User: The target is an HxlR family transcriptional regulator from Actinomycetes, possibly a single domain of it, and the binder is a 75-residue helical minibinder.

Target sequence: MGVDLFGNSWLPVIVYMLRDGPMRPGELRAAIGGISQKMLTQTLRRMEQLTLVHRRRYAEAPPRVEYELTEAGRDLLGPIYALGEWVDKHGRAVNAALAGDED

Starting binder: PSLEKKVLKEMNEFFDEIENANKKEILRSLDEFQDRADDLIEKHIEKGGDKKGVEMAKLMVLMASLKAIRKLRKQ

Co-folded model of the target and the binder:
Amino acid sequence: MGVDLFGNSWLPVIVYMLRDGPMRPGELRAAIGGISQKMLTQTLRRMEQLTLVHRRRYAEAPPRVEYELTEAGRDLLGPIYALGEWVDKHGRAVNAALAGDED
Amino acid sequence: PSLEKKVLKEMNEFFDEIENANKKEILRSLDEFQDRADDLIEKHIEKGGDKKGVEMAKLMVLMASLKAIRKLRKQ
């Protein structure tokens, strides 16, 4: 489950970017800065399939689309932050072990 | 060197780059690291490399994203 949920490393970044409310795909891409349009689109689609975001279409001319975290998506912020703290404390040692196990 | 060691080297360089980086620089560096890591993983797969090495390399890439988020929070 964890690997499938975070199988795209941009997923936690997008959850973080949406923490303060809905954003348009263009706003997300500008905020992230380095993500390709293809990667952003693929990741948002996966997050919607996993019920982590809600896509909202506004009947405007031209139509406006925004993404917003669901309750499930917002509840990932806690685990993401906790894992970030864990990585900061132990990541160097764990990564060295992962690399050394192949020797 | 193993796939894991190649990705670890790239990841340590990324961690060094973002130590004192601003938000824009952190996100740019993360994207560049992920591109390099994905290339290493892809080449490893093309050579018939082991599945376990790919799984471990992908875990390292995820850890880089989590570290980046922590740095972004602290800005």

Which part of the target forms the site?

Advisor: The site is mostly helical, drawing on target residues from F6 to M17, A31 to G34 and I80 to D101. All structures and changes in binding described here are predicted, not measured. Each trial makes one mutation in the binder and compares it with the baseline, the best design so far.

User: The first trial is R73I, in helix 3. The starting binder has no reliable placement on the target, so the arginine's partners are unknown. Does predicted binding get worse or better?

Advisor: Worse, most likely. The variant cannot be placed reliably either. Isoleucine branches at its beta carbon and suits a helix less well than arginine, which may contribute.

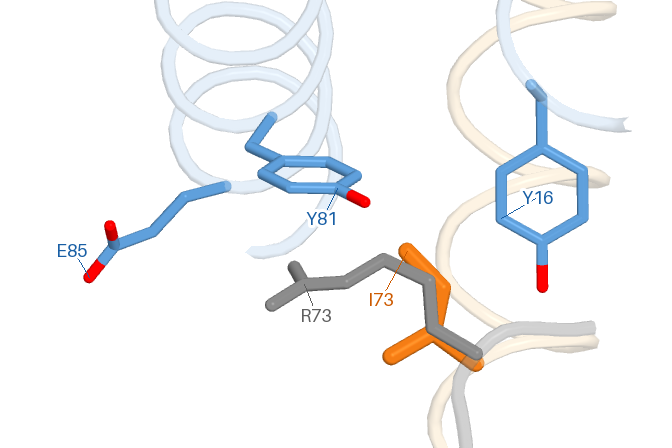
Close-up of R73I, with the old side chain in gray, the new one in orange and target Y16, Y81 and E85 in blue. Each close-up shows one of several predicted models, with close polar atoms joined by dashes; the text counts only contacts that most of the models share.

User: In the computational model, does R73V, at the same position, tighten or loosen the complex?

Advisor: It loosens the modelled complex, and the pose remains uncertain. Valine and isoleucine are both hydrophobic and beta-branched, so either property may be unwelcome here.

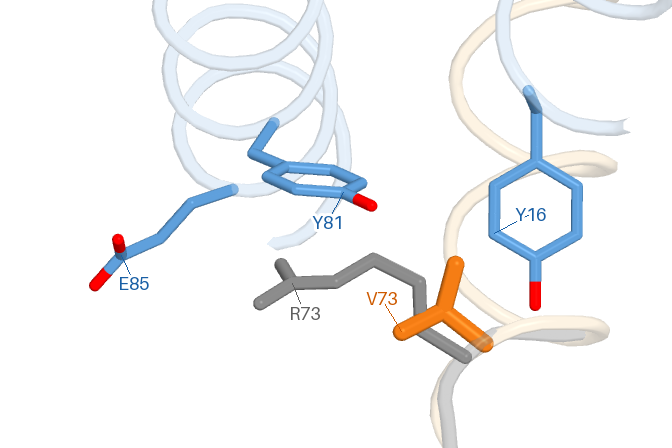
Close-up of R73V with target Y16, Y81 and E85.

User: What happens to binding with M63D, which replaces a helix 3 methionine whose contacts are undetermined?

Advisor: Binding is predicted to deteriorate. No dependable pose shows why, but aspartate is short, charged and a poor helix former, so it may be a bad substitute for a flexible nonpolar chain.

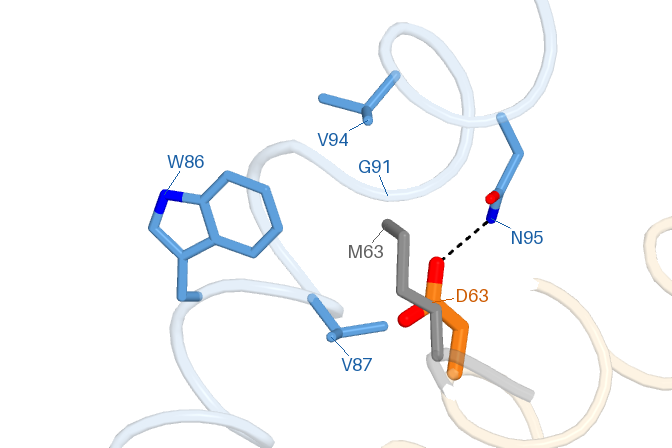
Close-up of M63D with target W86, V87, V94 and N95.

User: R73E reverses the charge of the helix 3 arginine. Rank it against the baseline: which binds more strongly?

Advisor: Neither; they look equivalent in the prediction, so arginine stays. The glutamate rests against target Y81. Since it is tolerated where isoleucine and valine are not, a polar, helix-friendly side chain may matter more than the sign of the charge.

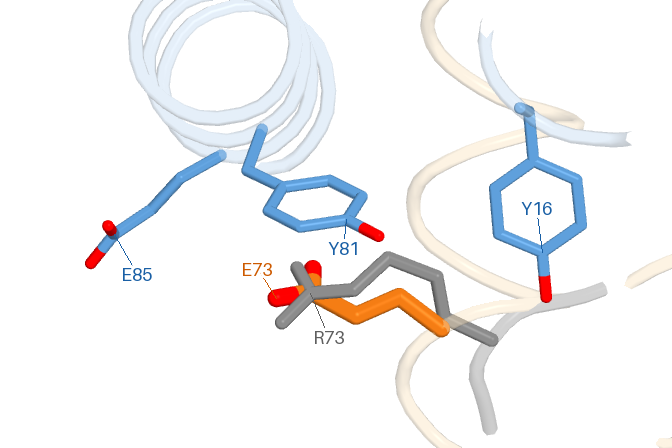
Close-up of R73E with target Y16, Y81 and E85.

User: Binder L27, in helix 2, has no established partners. Is it true that L27R would impair recognition of the target?

Advisor: True, recognition is expected to suffer. The variant's placement is unsettled, so it is only an inference that this position needs a nonpolar side chain.

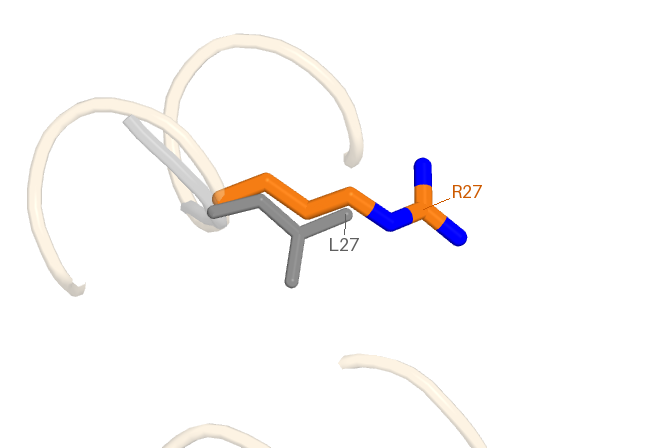
Close-up of L27R, with the old binder laid onto the new pose and no target residue near enough to draw.

User: Report the expected outcome of E4M, which replaces a helix 1 glutamate with unknown contacts.

Advisor: Binding is expected to be comparable to the baseline, and the mutation is not kept. The pose is still unresolved, and trading this charge for a nonpolar chain brings no evident benefit.

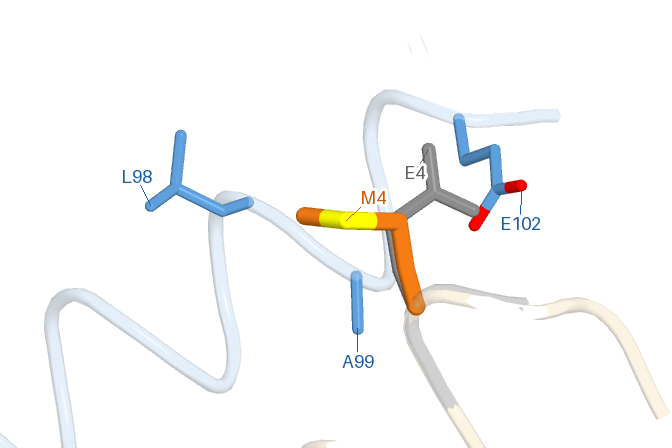
Close-up of E4M with target L98, A99 and E102.

User: L72V shortens a helix 3 leucine whose partners are also uncertain. Is predicted binding worse or better?

Advisor: Worse, most likely. There are no trustworthy contacts to interpret, though valine's shorter reach or weaker preference for helices could be responsible.

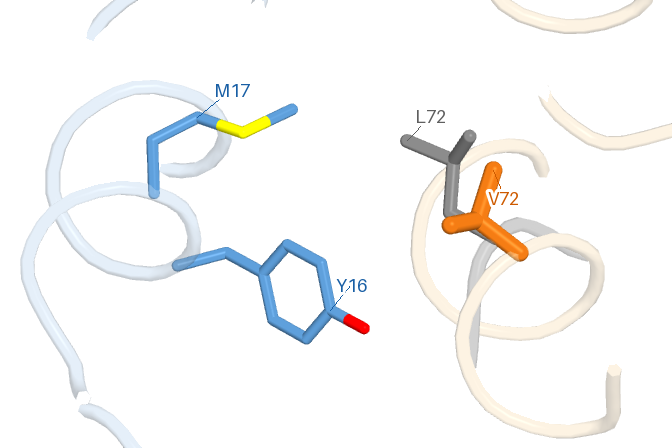
Close-up of L72V with target Y16 and M17.

User: K5Y puts an aromatic ring in helix 1, in place of a lysine with no assigned contacts. Does it tighten or loosen the complex?

Advisor: It loosens the computed complex. Tyrosine is bulkier and lacks the charge, but without a reliable pose the cause stays open.

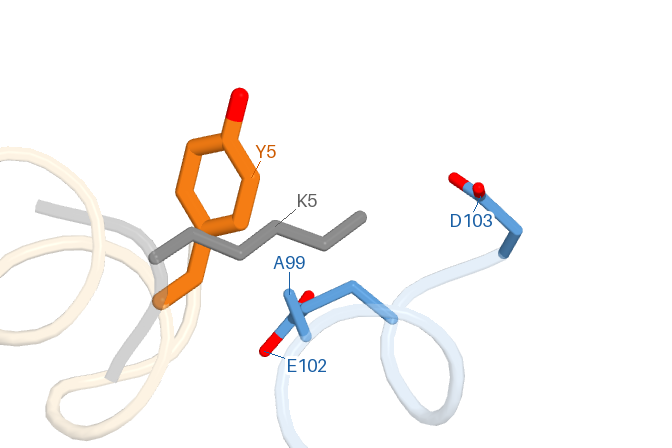
Close-up of K5Y with target A99, E102 and D103.

User: What happens when the binder carries S65N, at a helix 3 serine whose surroundings are undefined?

Advisor: Predicted binding deteriorates, again with no clear placement. Both residues are polar, so the larger size or different hydrogen-bonding geometry of asparagine may be the difficulty.

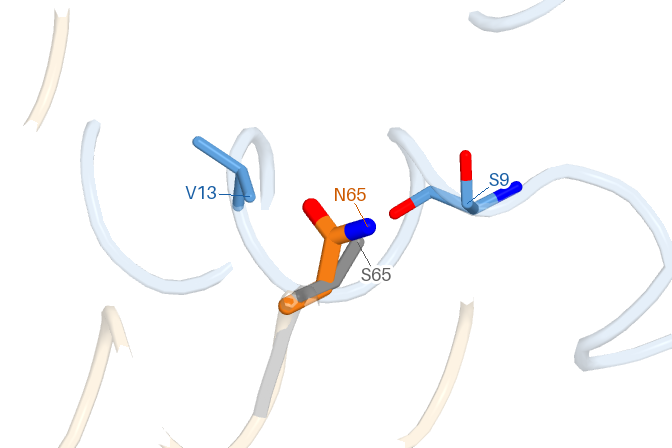
Close-up of S65N with target S9 and V13.

User: L72F enlarges the helix 3 leucine. Which binds more strongly, the variant or the baseline?

Advisor: The baseline, still the starting design, is predicted to bind more strongly. The variant has no dependable pose. With both smaller valine and larger phenylalanine faring worse, leucine's particular shape seems to suit this position.

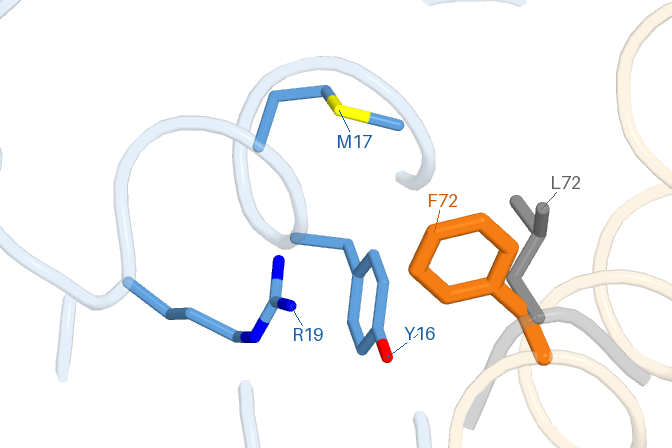
Close-up of L72F with target Y16, M17 and R19.

User: Binder M11 lies in helix 1, its contacts unknown. Is it true that M11L would impair recognition?

Advisor: Not true; recognition is predicted to improve, and M11L enters the baseline. The binder now has a credible pose, with its L11 against target N95. Leucine is less flexible than methionine and may steady this contact or the binder's own helices.

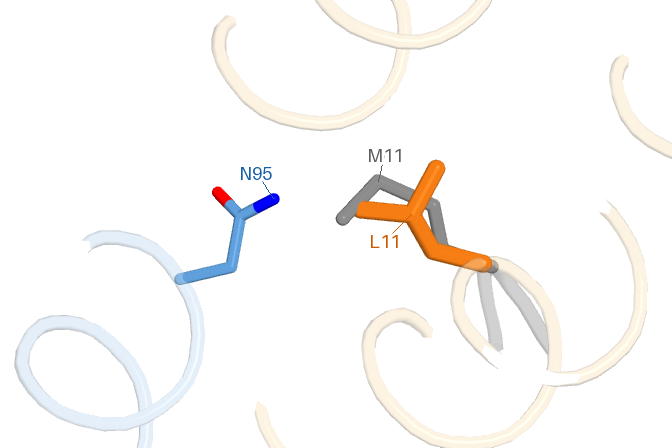
Close-up of M11L with target N95.

User: In that baseline, binder D31 in helix 2 touches target G34. Report the expected outcome of D31A.

Advisor: A large improvement in binding is expected, and D31A is carried forward with M11L. The alanine still meets target G34 and also contacts target W10. A small methyl group probably fits beside a glycine and a tryptophan ring far better than a carboxylate, which is costly to strip of water. Alanine also favors helices.

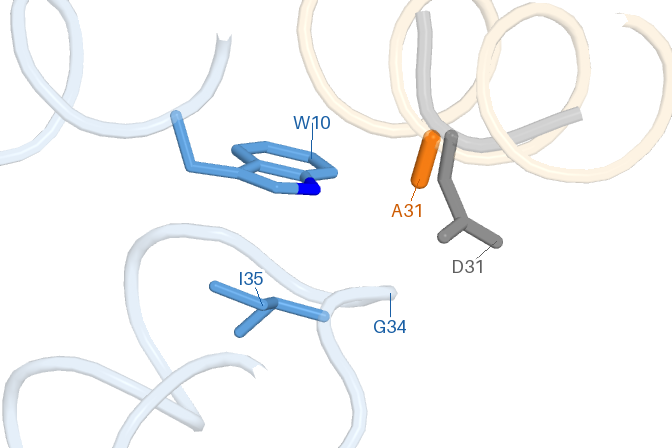
Close-up of D31A with target W10, G34 and I35.

User: Binder M56, in helix 3, leans on target L98. Does predicted binding get worse or better with M56I?

Advisor: Better, most likely, so M56I joins the baseline. Isoleucine keeps the contact with target L98. Elsewhere, binder L8 reaches target D101, while binder M60 parts from target L98. The stiffer side chain may fit the leucine more snugly, though the contacts alone do not establish that.

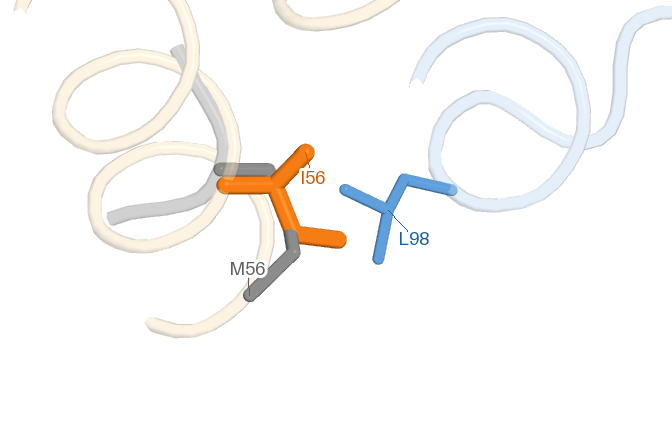
Close-up of M56I with target L98.

User: Binder R70, in helix 3, lies against target G84, E85 and D88, forming salt bridges with both acids. Does R70M tighten or loosen the complex?

Advisor: It loosens the modelled complex, so arginine stays. Methionine touches the same residues without the salt bridges. Binder R73 gains a backbone hydrogen bond to target Y16, and binder K74 a salt bridge with target D88, but binder L62, L66 and K67 lose their packing with target P12, I80 and D88, respectively. With so much shifting, the decline cannot be pinned on the missing bridges.

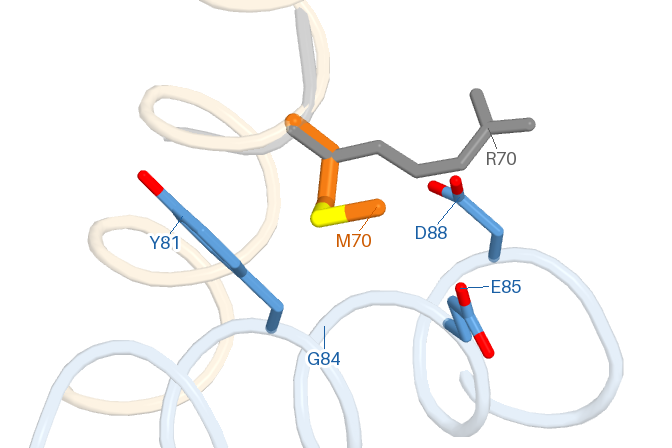
Close-up of R70M with target Y81, G84, E85 and D88.

User: Binder S65, in helix 3, now hydrogen-bonds to the backbone of target S9. What happens with S65T?

Advisor: Binding is predicted to stay level, and serine is retained. Threonine touches target P12 instead of making that bond, and binder L62 loses contact with the same proline. Given the earlier result with asparagine, albeit on another baseline, a small hydroxyl-bearing residue seems to fit best.

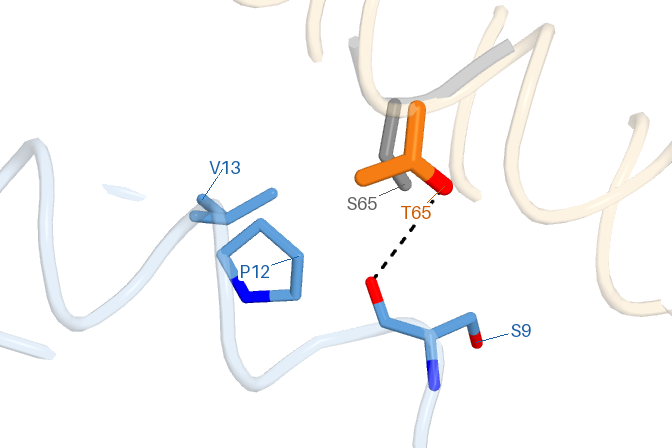
Close-up of S65T with target S9, P12 and V13.

User: R70G removes the helix 3 side chain that bridges to target E85 and D88. How does it rank against the baseline?

Advisor: They look equivalent in predicted binding, so the baseline stands. Glycine makes no lasting target contact. Binder L66 trades target I80 for P12, and binder L72 gains a backbone hydrogen bond to target Y16. Binder L8 and L62 lose target D101 and P12, respectively, and binder K23 approaches the like-charged target R19. The salt bridges thus appear dispensable, and the contacts do not explain why glycine is tolerated when methionine is not.

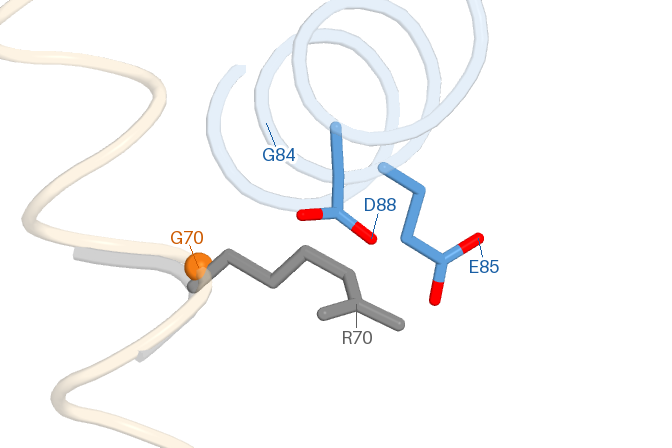
Close-up of R70G with target G84, E85 and D88.

User: Binder V61, in helix 3, only grazes target S9. Is it true that V61K would impair recognition?

Advisor: Not true; predicted recognition improves, and V61K is kept. Lysine also just brushes target S9, and binder Q34 loses a hydrogen bond to target W10, so the contacts do not account for the gain. Lysine may simply suit the helix better than valine does.

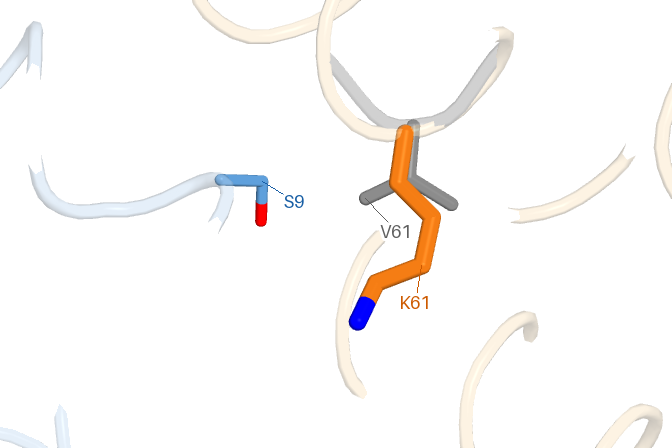
Close-up of V61K with target S9.

User: Which design ranks highest overall?

Advisor: The one combining M11L, D31A, M56I and V61K. It is predicted to bind far better than the start, with a confidently modelled interface.

Final binder: PSLEKKVLKELNEFFDEIENANKKEILRSLAEFQDRADDLIEKHIEKGGDKKGVEIAKLMKLMASLKAIRKLRKQ

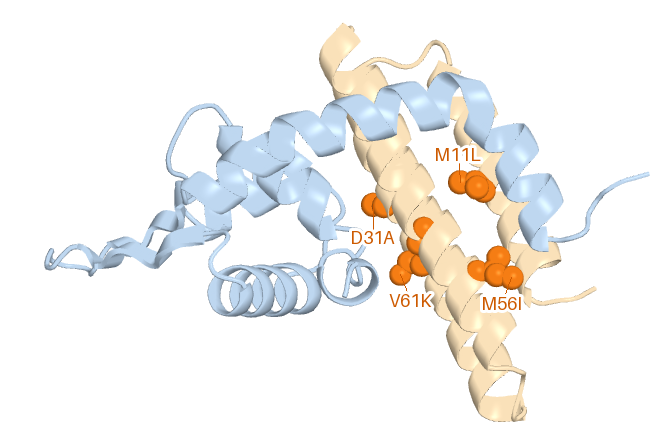
The whole final complex, with the target in pale blue, the binder in pale orange and the side chains that differ from the start as orange spheres.

User: What does this target want from a binder?

Advisor: The predictions favor a largely nonpolar face centered on helix 3. Binder L62, M63, L66 and I69 cover a surface that includes target P12, I80 and V87, while binder I56 meets target L98 and binder L72 meets target Y16. On helix 2, they favor a small, uncharged residue at position 31, beside target W10 and G34, where alanine gives the largest gain, and leucine at 27, against target M17 and I32. On helix 1, they favor leucine at 11, against target N95.

Polar contacts complete the modelled interface. Binder Q34 and S65 hydrogen-bond to target S9, binder D16 pairs with target R92, and binder K67, R70, K71 and R73 engage the acidic patch of target E85 and D88. Many of these positions, like several nonpolar ones, are untested by mutation, and neither arginine's positive charge appears essential. At binder position 61, on the fringe, lysine is preferred to valine.

In the binder, the predictions argue against methionine at 70 and, from trials with uncertain poses, against arginine at 27, aspartate at 63, asparagine at 65, tyrosine at 5, valine or phenylalanine at 72, and beta-branched hydrophobic residues at 73.